The target is a DUF2007 domain-containing protein from a Candidatus Brocadiaceae bacterium.

Target sequence: MPQDEELVTVYETDMQGRVAVLKMALQNEGIPFLCDNEVLSGVLPIDGMAVVSFQVRPCDVERAGRVLDELGFA

Starting minibinder sequence: MSERVRRRLENIREAIEELAKSEEEREIAREEISEFLREVEERAEEGEESEEAVVVPLLRKLYRVMKKHMPDPEVIQSVKLLVRFVVRRMQ

This is the structural model for those sequences.
Amino acid sequence: MPQDEELVTVYETDMQGRVAVLKMALQNEGIPFLCDNEVLSGVLPIDGMAVVSFQVRPCDVERAGRVLDELGFA
Amino acid sequence: MSERVRRRLENIREAIEELAKSEEEREIAREEISEFLREVEERAEEGEESEEAVVVPLLRKLYRVMKKHMPDPEVIQSVKLLVRFVVRRMQ
């Protein structure tokens, strides 16, 4: 079944290390999420800037926030 | 070894492989993590220690091994966070 709920962005980063850490942490907590990559075009080379946003269901925003706090990301 | 712990260790494996900066680093990481998982499974089968008593020291050893093979400071900090996050859930 597709998930068409409106997802909430809880964190954005261009640091690849933080992306890997947060993916692992959310997976370990059983929090469903999507990673959405956005490449800044027209200003920099395509590979120079990639911002990853993490999106969760509204019901998971508080749990995701606590994970972010524990990691020191928020 | 419980399935929850196994899944947590697999999640660390995936994250460390994602952190690798080259295919050579990724292959080394894959090999070292496979050895780590094998060691955890063997000690869990020998069976008189709790999962925490087996897994936590081995996770700290894994951090030291990854620090040696993946020297980028941002990667080292990330591996430290991964290990610390899981260790806290084991205690």

All structures and binding outcomes here are computed predictions, with no experiment behind them.

Round 1. Plainly put, is V79A predicted to help or harm binding?

Result: It harms predicted binding greatly. Neither valine nor alanine at position 79, in the binder's helix 4, keeps steady contact with the target, and the binder's Glu74 even gains a hydrogen bond to the backbone of target Gly17. The contacts do not explain the loss.

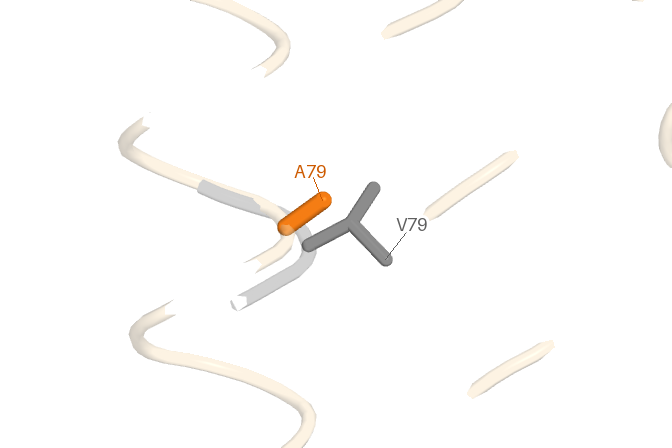
V79A, with no target residue near enough to draw; close-ups show old side chains in gray, new ones in orange and target residues in blue. In every panel, a dashed line is a polar contact in that particular model; some don't hold up in repeat predictions, and the text doesn't count them.

Round 2. Is the R8L, E23D, V54L variant predicted to strengthen or weaken binding?

Result: It is predicted to weaken it sharply. In the binder's helix 1, Leu8 rests against target Asn28 as Arg8 does, while positions 23 and 54 make no lasting target contact before or after. The binder's Leu81 loses target Val21, which may contribute, but no single mutation can be blamed.

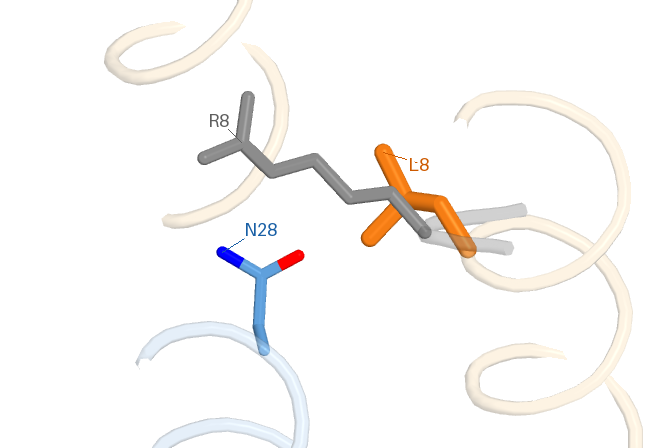
R8L with target Asn28.

Round 3. Weaker or stronger in the model: the binder with K68A, L81I and R89K?

Result: Weaker, as modelled. In the binder's helix 4, Leu81 touches target Val21 and Phe73, but Ile81 keeps only Phe73, and neighboring Leu82 also loses Val21. The binder's Arg89 forms salt bridges with target Glu29 and Glu70; Lys89 keeps the second and merely touches Glu29. Position 68 has no steady contact either way. These losses may outweigh new packing between binder Asn11 and target Asn28.

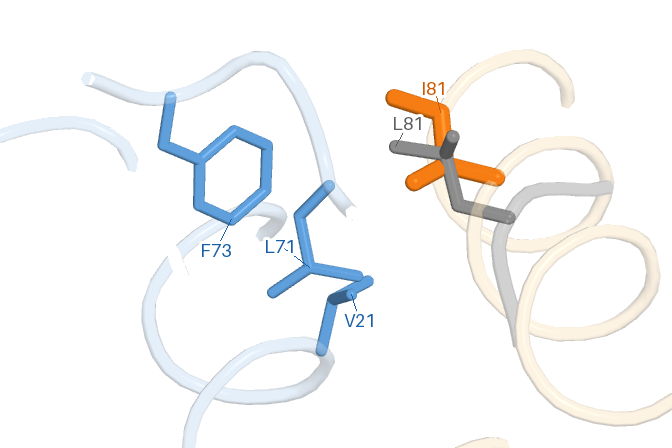
L81I with target Val21, Leu71 and Phe73.

Round 4. What happens to predicted binding in the S78F variant?

Result: It likely drops a long way, and the model finds no reliable bound arrangement. Ser78, in the binder's helix 4, sits against target Gly17. Glycine lets a partner come very close, and a broad, rigid ring may not fit there.

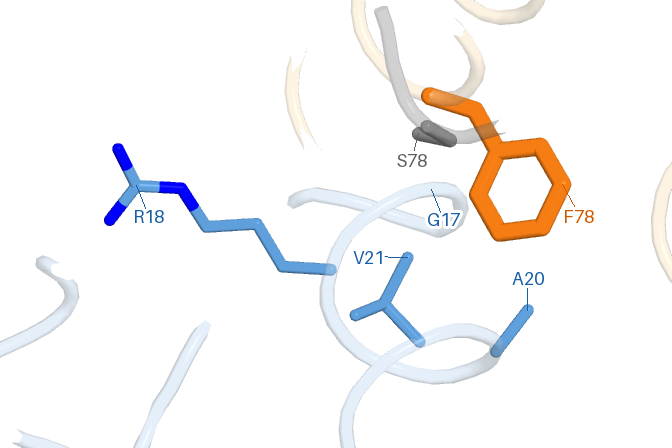
S78F with target Gly17, Arg18, Ala20 and Val21.

Round 5. Are N11R, A15V and F85A together predicted to help or harm binding?

Result: They harm predicted binding severely, leaving the docking uncertain. In the parent sequence, Asn11 hydrogen-bonds to target Asn28, Ala15 touches target Met24, and Phe85 covers target Met24, Ala25, Glu29, Val67, Glu70 and Leu71. Removing that ring probably leaves a large hydrophobic gap, though the two larger side chains in helix 1 could also matter.

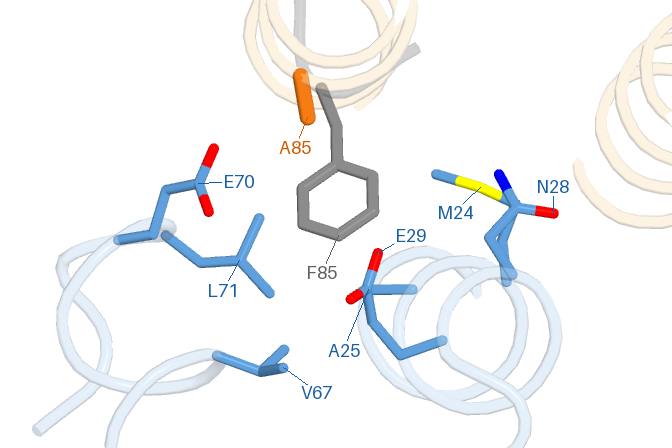
F85A overlaid on the parent's pose, with target Met24, Ala25, Asn28, Glu29, Val67, Glu70 and Leu71.

Round 6. Is the R8K, E14W, R88L variant predicted to strengthen or weaken binding?

Result: It is predicted to weaken it substantially. The binder's Lys8 stays against target Asn28 and adds a hydrogen bond to its backbone, while Asn11 and Arg89 gain packing on target Asn28 and Glu29, respectively. Trp14 loses the faint contact of binder Glu14 with target Gln27. Uncharged Leu88 only grazes target Glu70, and losing the salt bridge Arg88 makes there is a plausible cause.

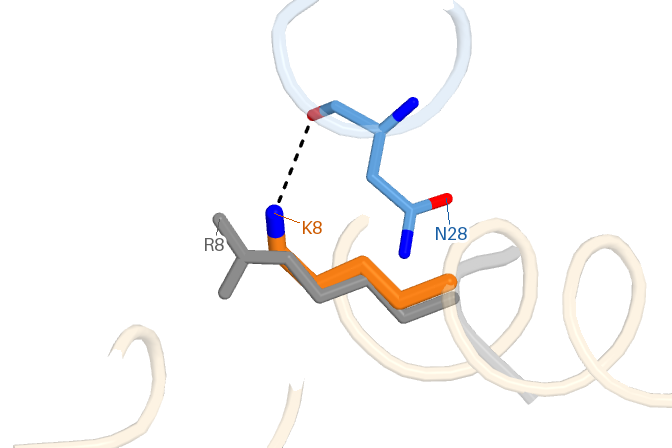
R8K with target Asn28.

Round 7. Weaker or stronger in the model: the binder with E14P?

Result: Stronger, as modelled. Glu14, in the binder's helix 1, just brushes target Gln27, and proline makes no steady contact. However, the binder's Glu18 and Arg88 now lie snugly against their salt-bridge partners, target Lys23 and Glu70. Proline usually disrupts helices, but here it may adjust the helix in a useful way. E14P joins the parent sequence.

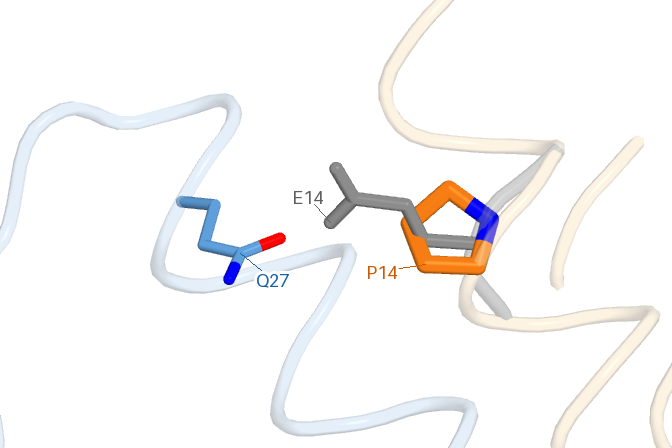
E14P with target Gln27.

Round 8. What happens to predicted binding in the R8K, S78M, V86N variant?

Result: It likely goes up. Where binder Ser78 touches only target Gly17, Met78 also reaches Arg18 and Val21; its flexible chain may settle where phenylalanine's ring cannot. The binder's Asn86 trades valine's contact with target Met24 for a hydrogen bond to target Asn28. Lys8 keeps arginine's packing on that same asparagine and adds a backbone hydrogen bond. Binder Glu18 loses its packing on target Lys23 but retains the salt bridge. The credit cannot be divided, and all three mutations carry forward.

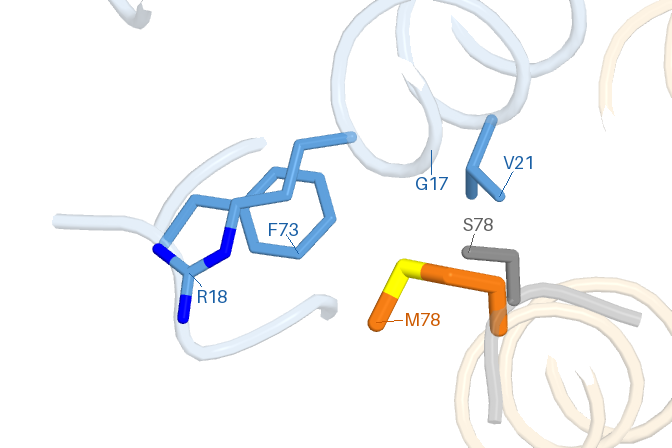
S78M with target Gly17, Arg18, Val21 and Phe73.

Round 9. Are K80R, L81I and R89K together predicted to help or harm binding?

Result: Neither, really; predicted binding holds, and the parent sequence stays. Binder position 80 has no steady contact with either side chain. Ile81 keeps leucine's contact with target Phe73 and adds Leu71, while Lys89 preserves both salt bridges, to target Glu29 and Glu70. The loss in round 3 may therefore reflect K68A or the earlier parent sequence.

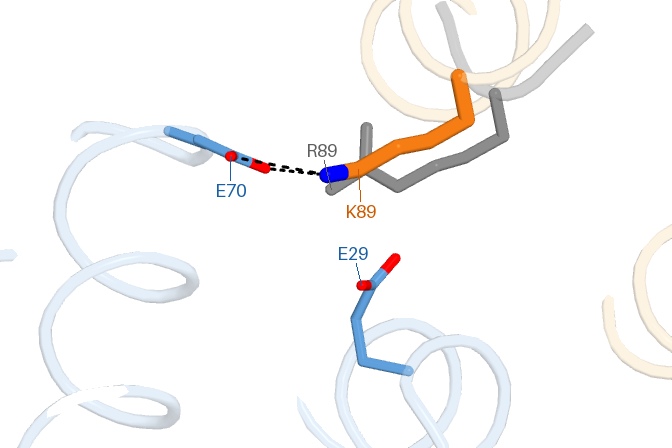
R89K with target Glu29 and Glu70.

Round 10. Is the K8G variant predicted to strengthen or weaken binding?

Result: Neither; predicted binding stays about the same. The binder's Gly8 loses lysine's packing on target Asn28 but keeps the backbone hydrogen bond, suggesting that the side chain adds little. Lys8 remains in the parent sequence.

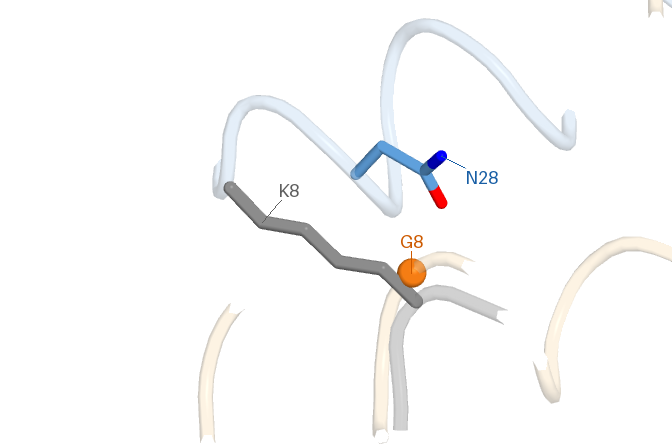
K8G with target Asn28.

Round 11. Weaker or stronger in the model: the binder with E41D?

Result: Neither, as modelled. The mutation shortens a side chain in the binder's helix 2 while keeping its charge, and neither version engages the target steadily. It is not kept.

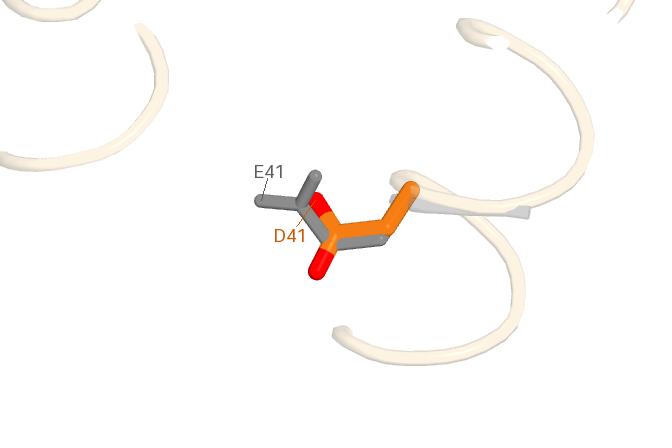
E41D, with no target residue near enough to draw.

Round 12. What happens to predicted binding in the L37M variant?

Result: It likely stays put. One hydrophobic residue replaces another of similar size in the binder's helix 2, with no lasting target contact for either. The parent sequence keeps Leu37.

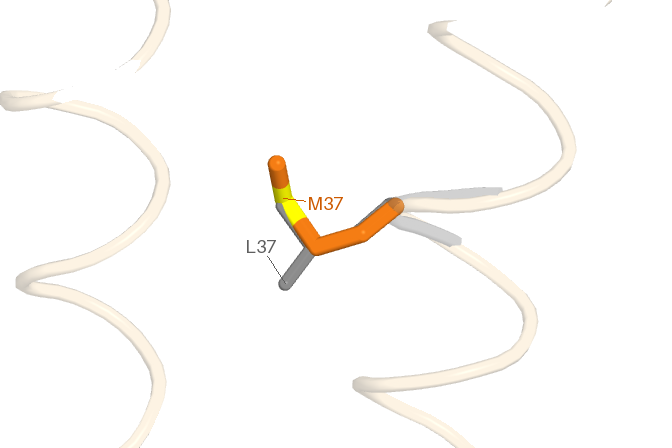
L37M, with no target residue near enough to draw.

Round 13. Is L81I alone predicted to help or harm binding?

Result: Neither, really, in the prediction. The binder's Leu81 touches target Phe73, whereas Ile81 touches Leu71 and binder Met78 picks up Phe73. The hydrophobic patch stays covered, which may explain the even outcome. Leu81 is retained.

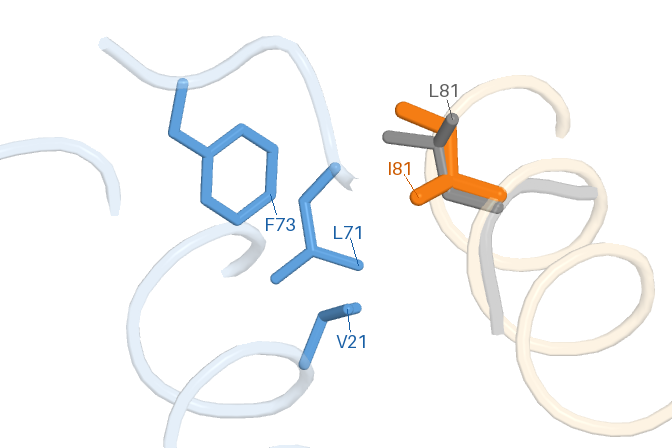
L81I with target Val21, Leu71 and Phe73.

Round 14. Is the R84K, F85Y, R89I variant predicted to strengthen or weaken binding?

Result: It is predicted to weaken it greatly, with no dependable model of the complex. The binder's Arg84 only skims target Glu70, so the other mutations are likelier causes. Tyr85 adds a hydroxyl to the ring that nestles among target Met24, Ala25, Glu29, Glu70 and Leu71, where it may lack room. Ile89 cannot replace arginine's salt bridges to target Glu29 and Glu70.

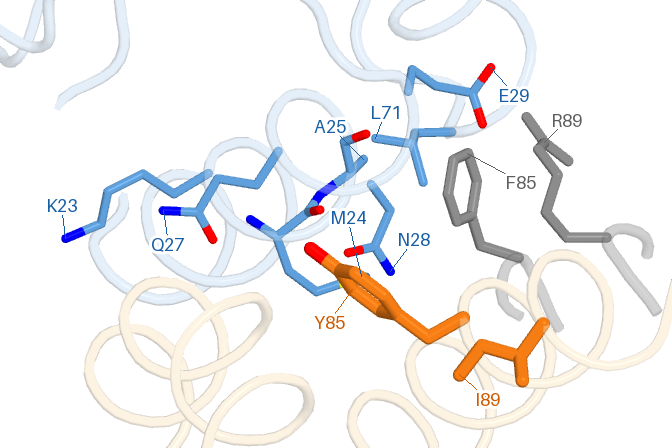
F85Y and R89I overlaid on the parent's pose, with nearby target residues including Met24, Ala25, Glu29 and Leu71.

Round 15. Weaker or stronger in the model: the binder with E18F, M78S and F85D?

Result: Much weaker, as modelled, and the binder cannot be placed with confidence. Its Glu18 touches target Ala20 and pairs with Lys23, a salt bridge phenylalanine cannot make. M78S undoes the extension to target Arg18 and Val21. F85D replaces the ring with a negative charge near target Glu29 and Glu70, probably adding repulsion to lost packing. Any of these could contribute.

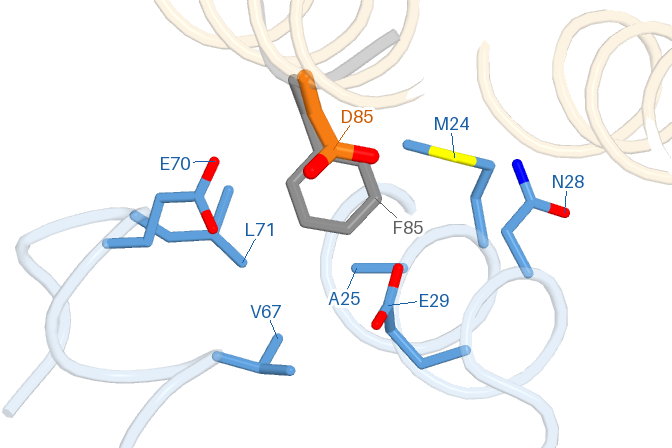
F85D overlaid on the parent's pose, with target Met24, Ala25, Asn28, Glu29, Val67, Glu70 and Leu71.

Round 16. What happens to predicted binding in the A15F, E18L, R88Y variant?

Result: It likely falls steeply, and no convincing bound structure emerges. The binder's small Ala15 lies against target Met24, so phenylalanine may crowd the site. E18L and R88Y remove the charges that pair with target Lys23 and Glu70, respectively. The three effects cannot be separated.

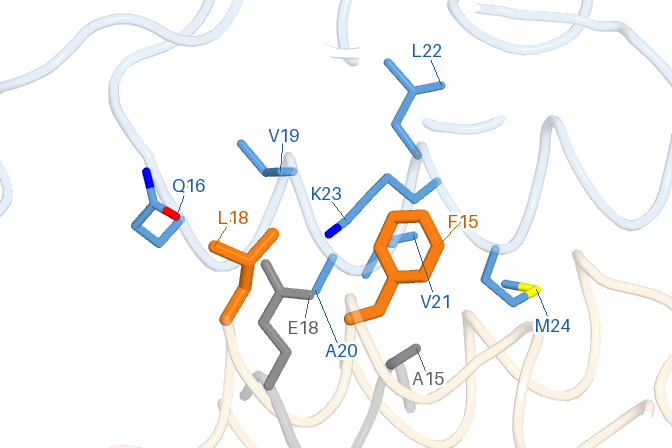
E18L and A15F overlaid on the parent's pose, with nearby target residues including Ala20, Lys23 and Met24.

Round 17. Is A44G predicted to help or harm binding?

Result: Neither, really; predicted binding is about unchanged. Position 44, in the binder's helix 2, has no steady target contact as alanine or glycine. The parent sequence keeps Ala44.

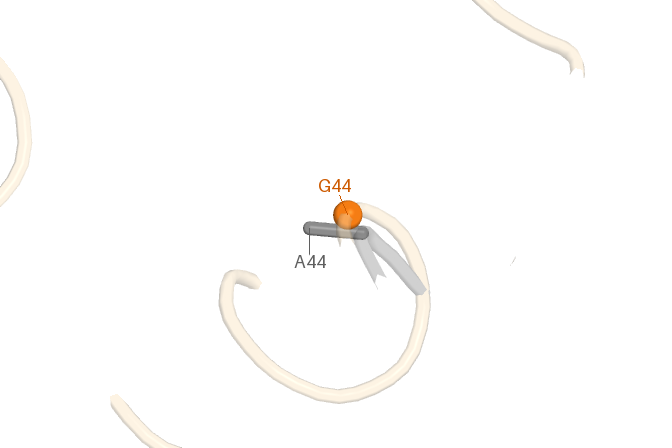
A44G, with no target residue near enough to draw.

The best design overall comes from round 8 and carries R8K, E14P, S78M and V86N. It has a confidently modelled interface and is predicted to bind far better than the starting design.

Final sequence: MSERVRRKLENIRPAIEELAKSEEEREIAREEISEFLREVEERAEEGEESEEAVVVPLLRKLYRVMKKHMPDPEVIQMVKLLVRFNVRRMQ

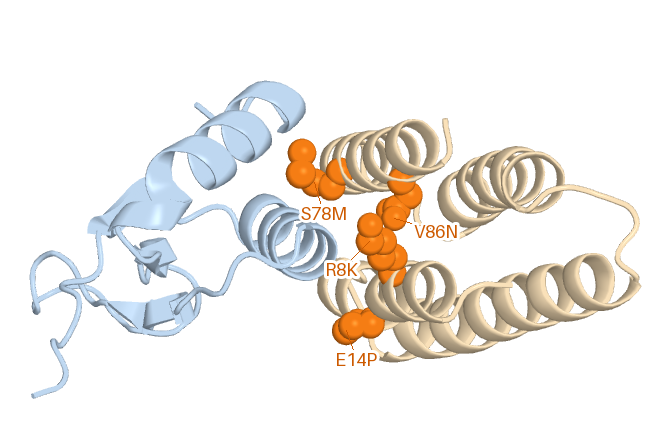
The final complex, with the target in pale blue, the binder in pale orange and side chains that differ from the start as orange spheres.

For this target, the predictions favor a hydrophobic center supplied by binder helices 1 and 4. Phe85 makes the broadest contact, including target Met24, Ala25 and Leu71. Small Ala15 and Leu82 also meet target Met24, Leu19 covers target Gly17 and Ala20, and flexible Met78 extends to target Val21. Position 81 accepts leucine or isoleucine in the final design.

Around that center, the predictions favor complementary charges: binder Glu18 for target Lys23, Arg88 for target Glu70, and arginine or lysine at 89 for target Glu29 and Glu70. The binder's Asn11, Asn86 and position 8 backbone provide hydrogen bonds to target Asn28. Proline is favored over glutamate at 14, despite making no steady contact itself.

The predictions argue against phenylalanine at binder position 78 and alanine at 79, each costly on its own. They also discourage replacing Phe85, enlarging Ala15 or removing the charge at 18, 88 or 89, although that evidence comes only from combined mutations.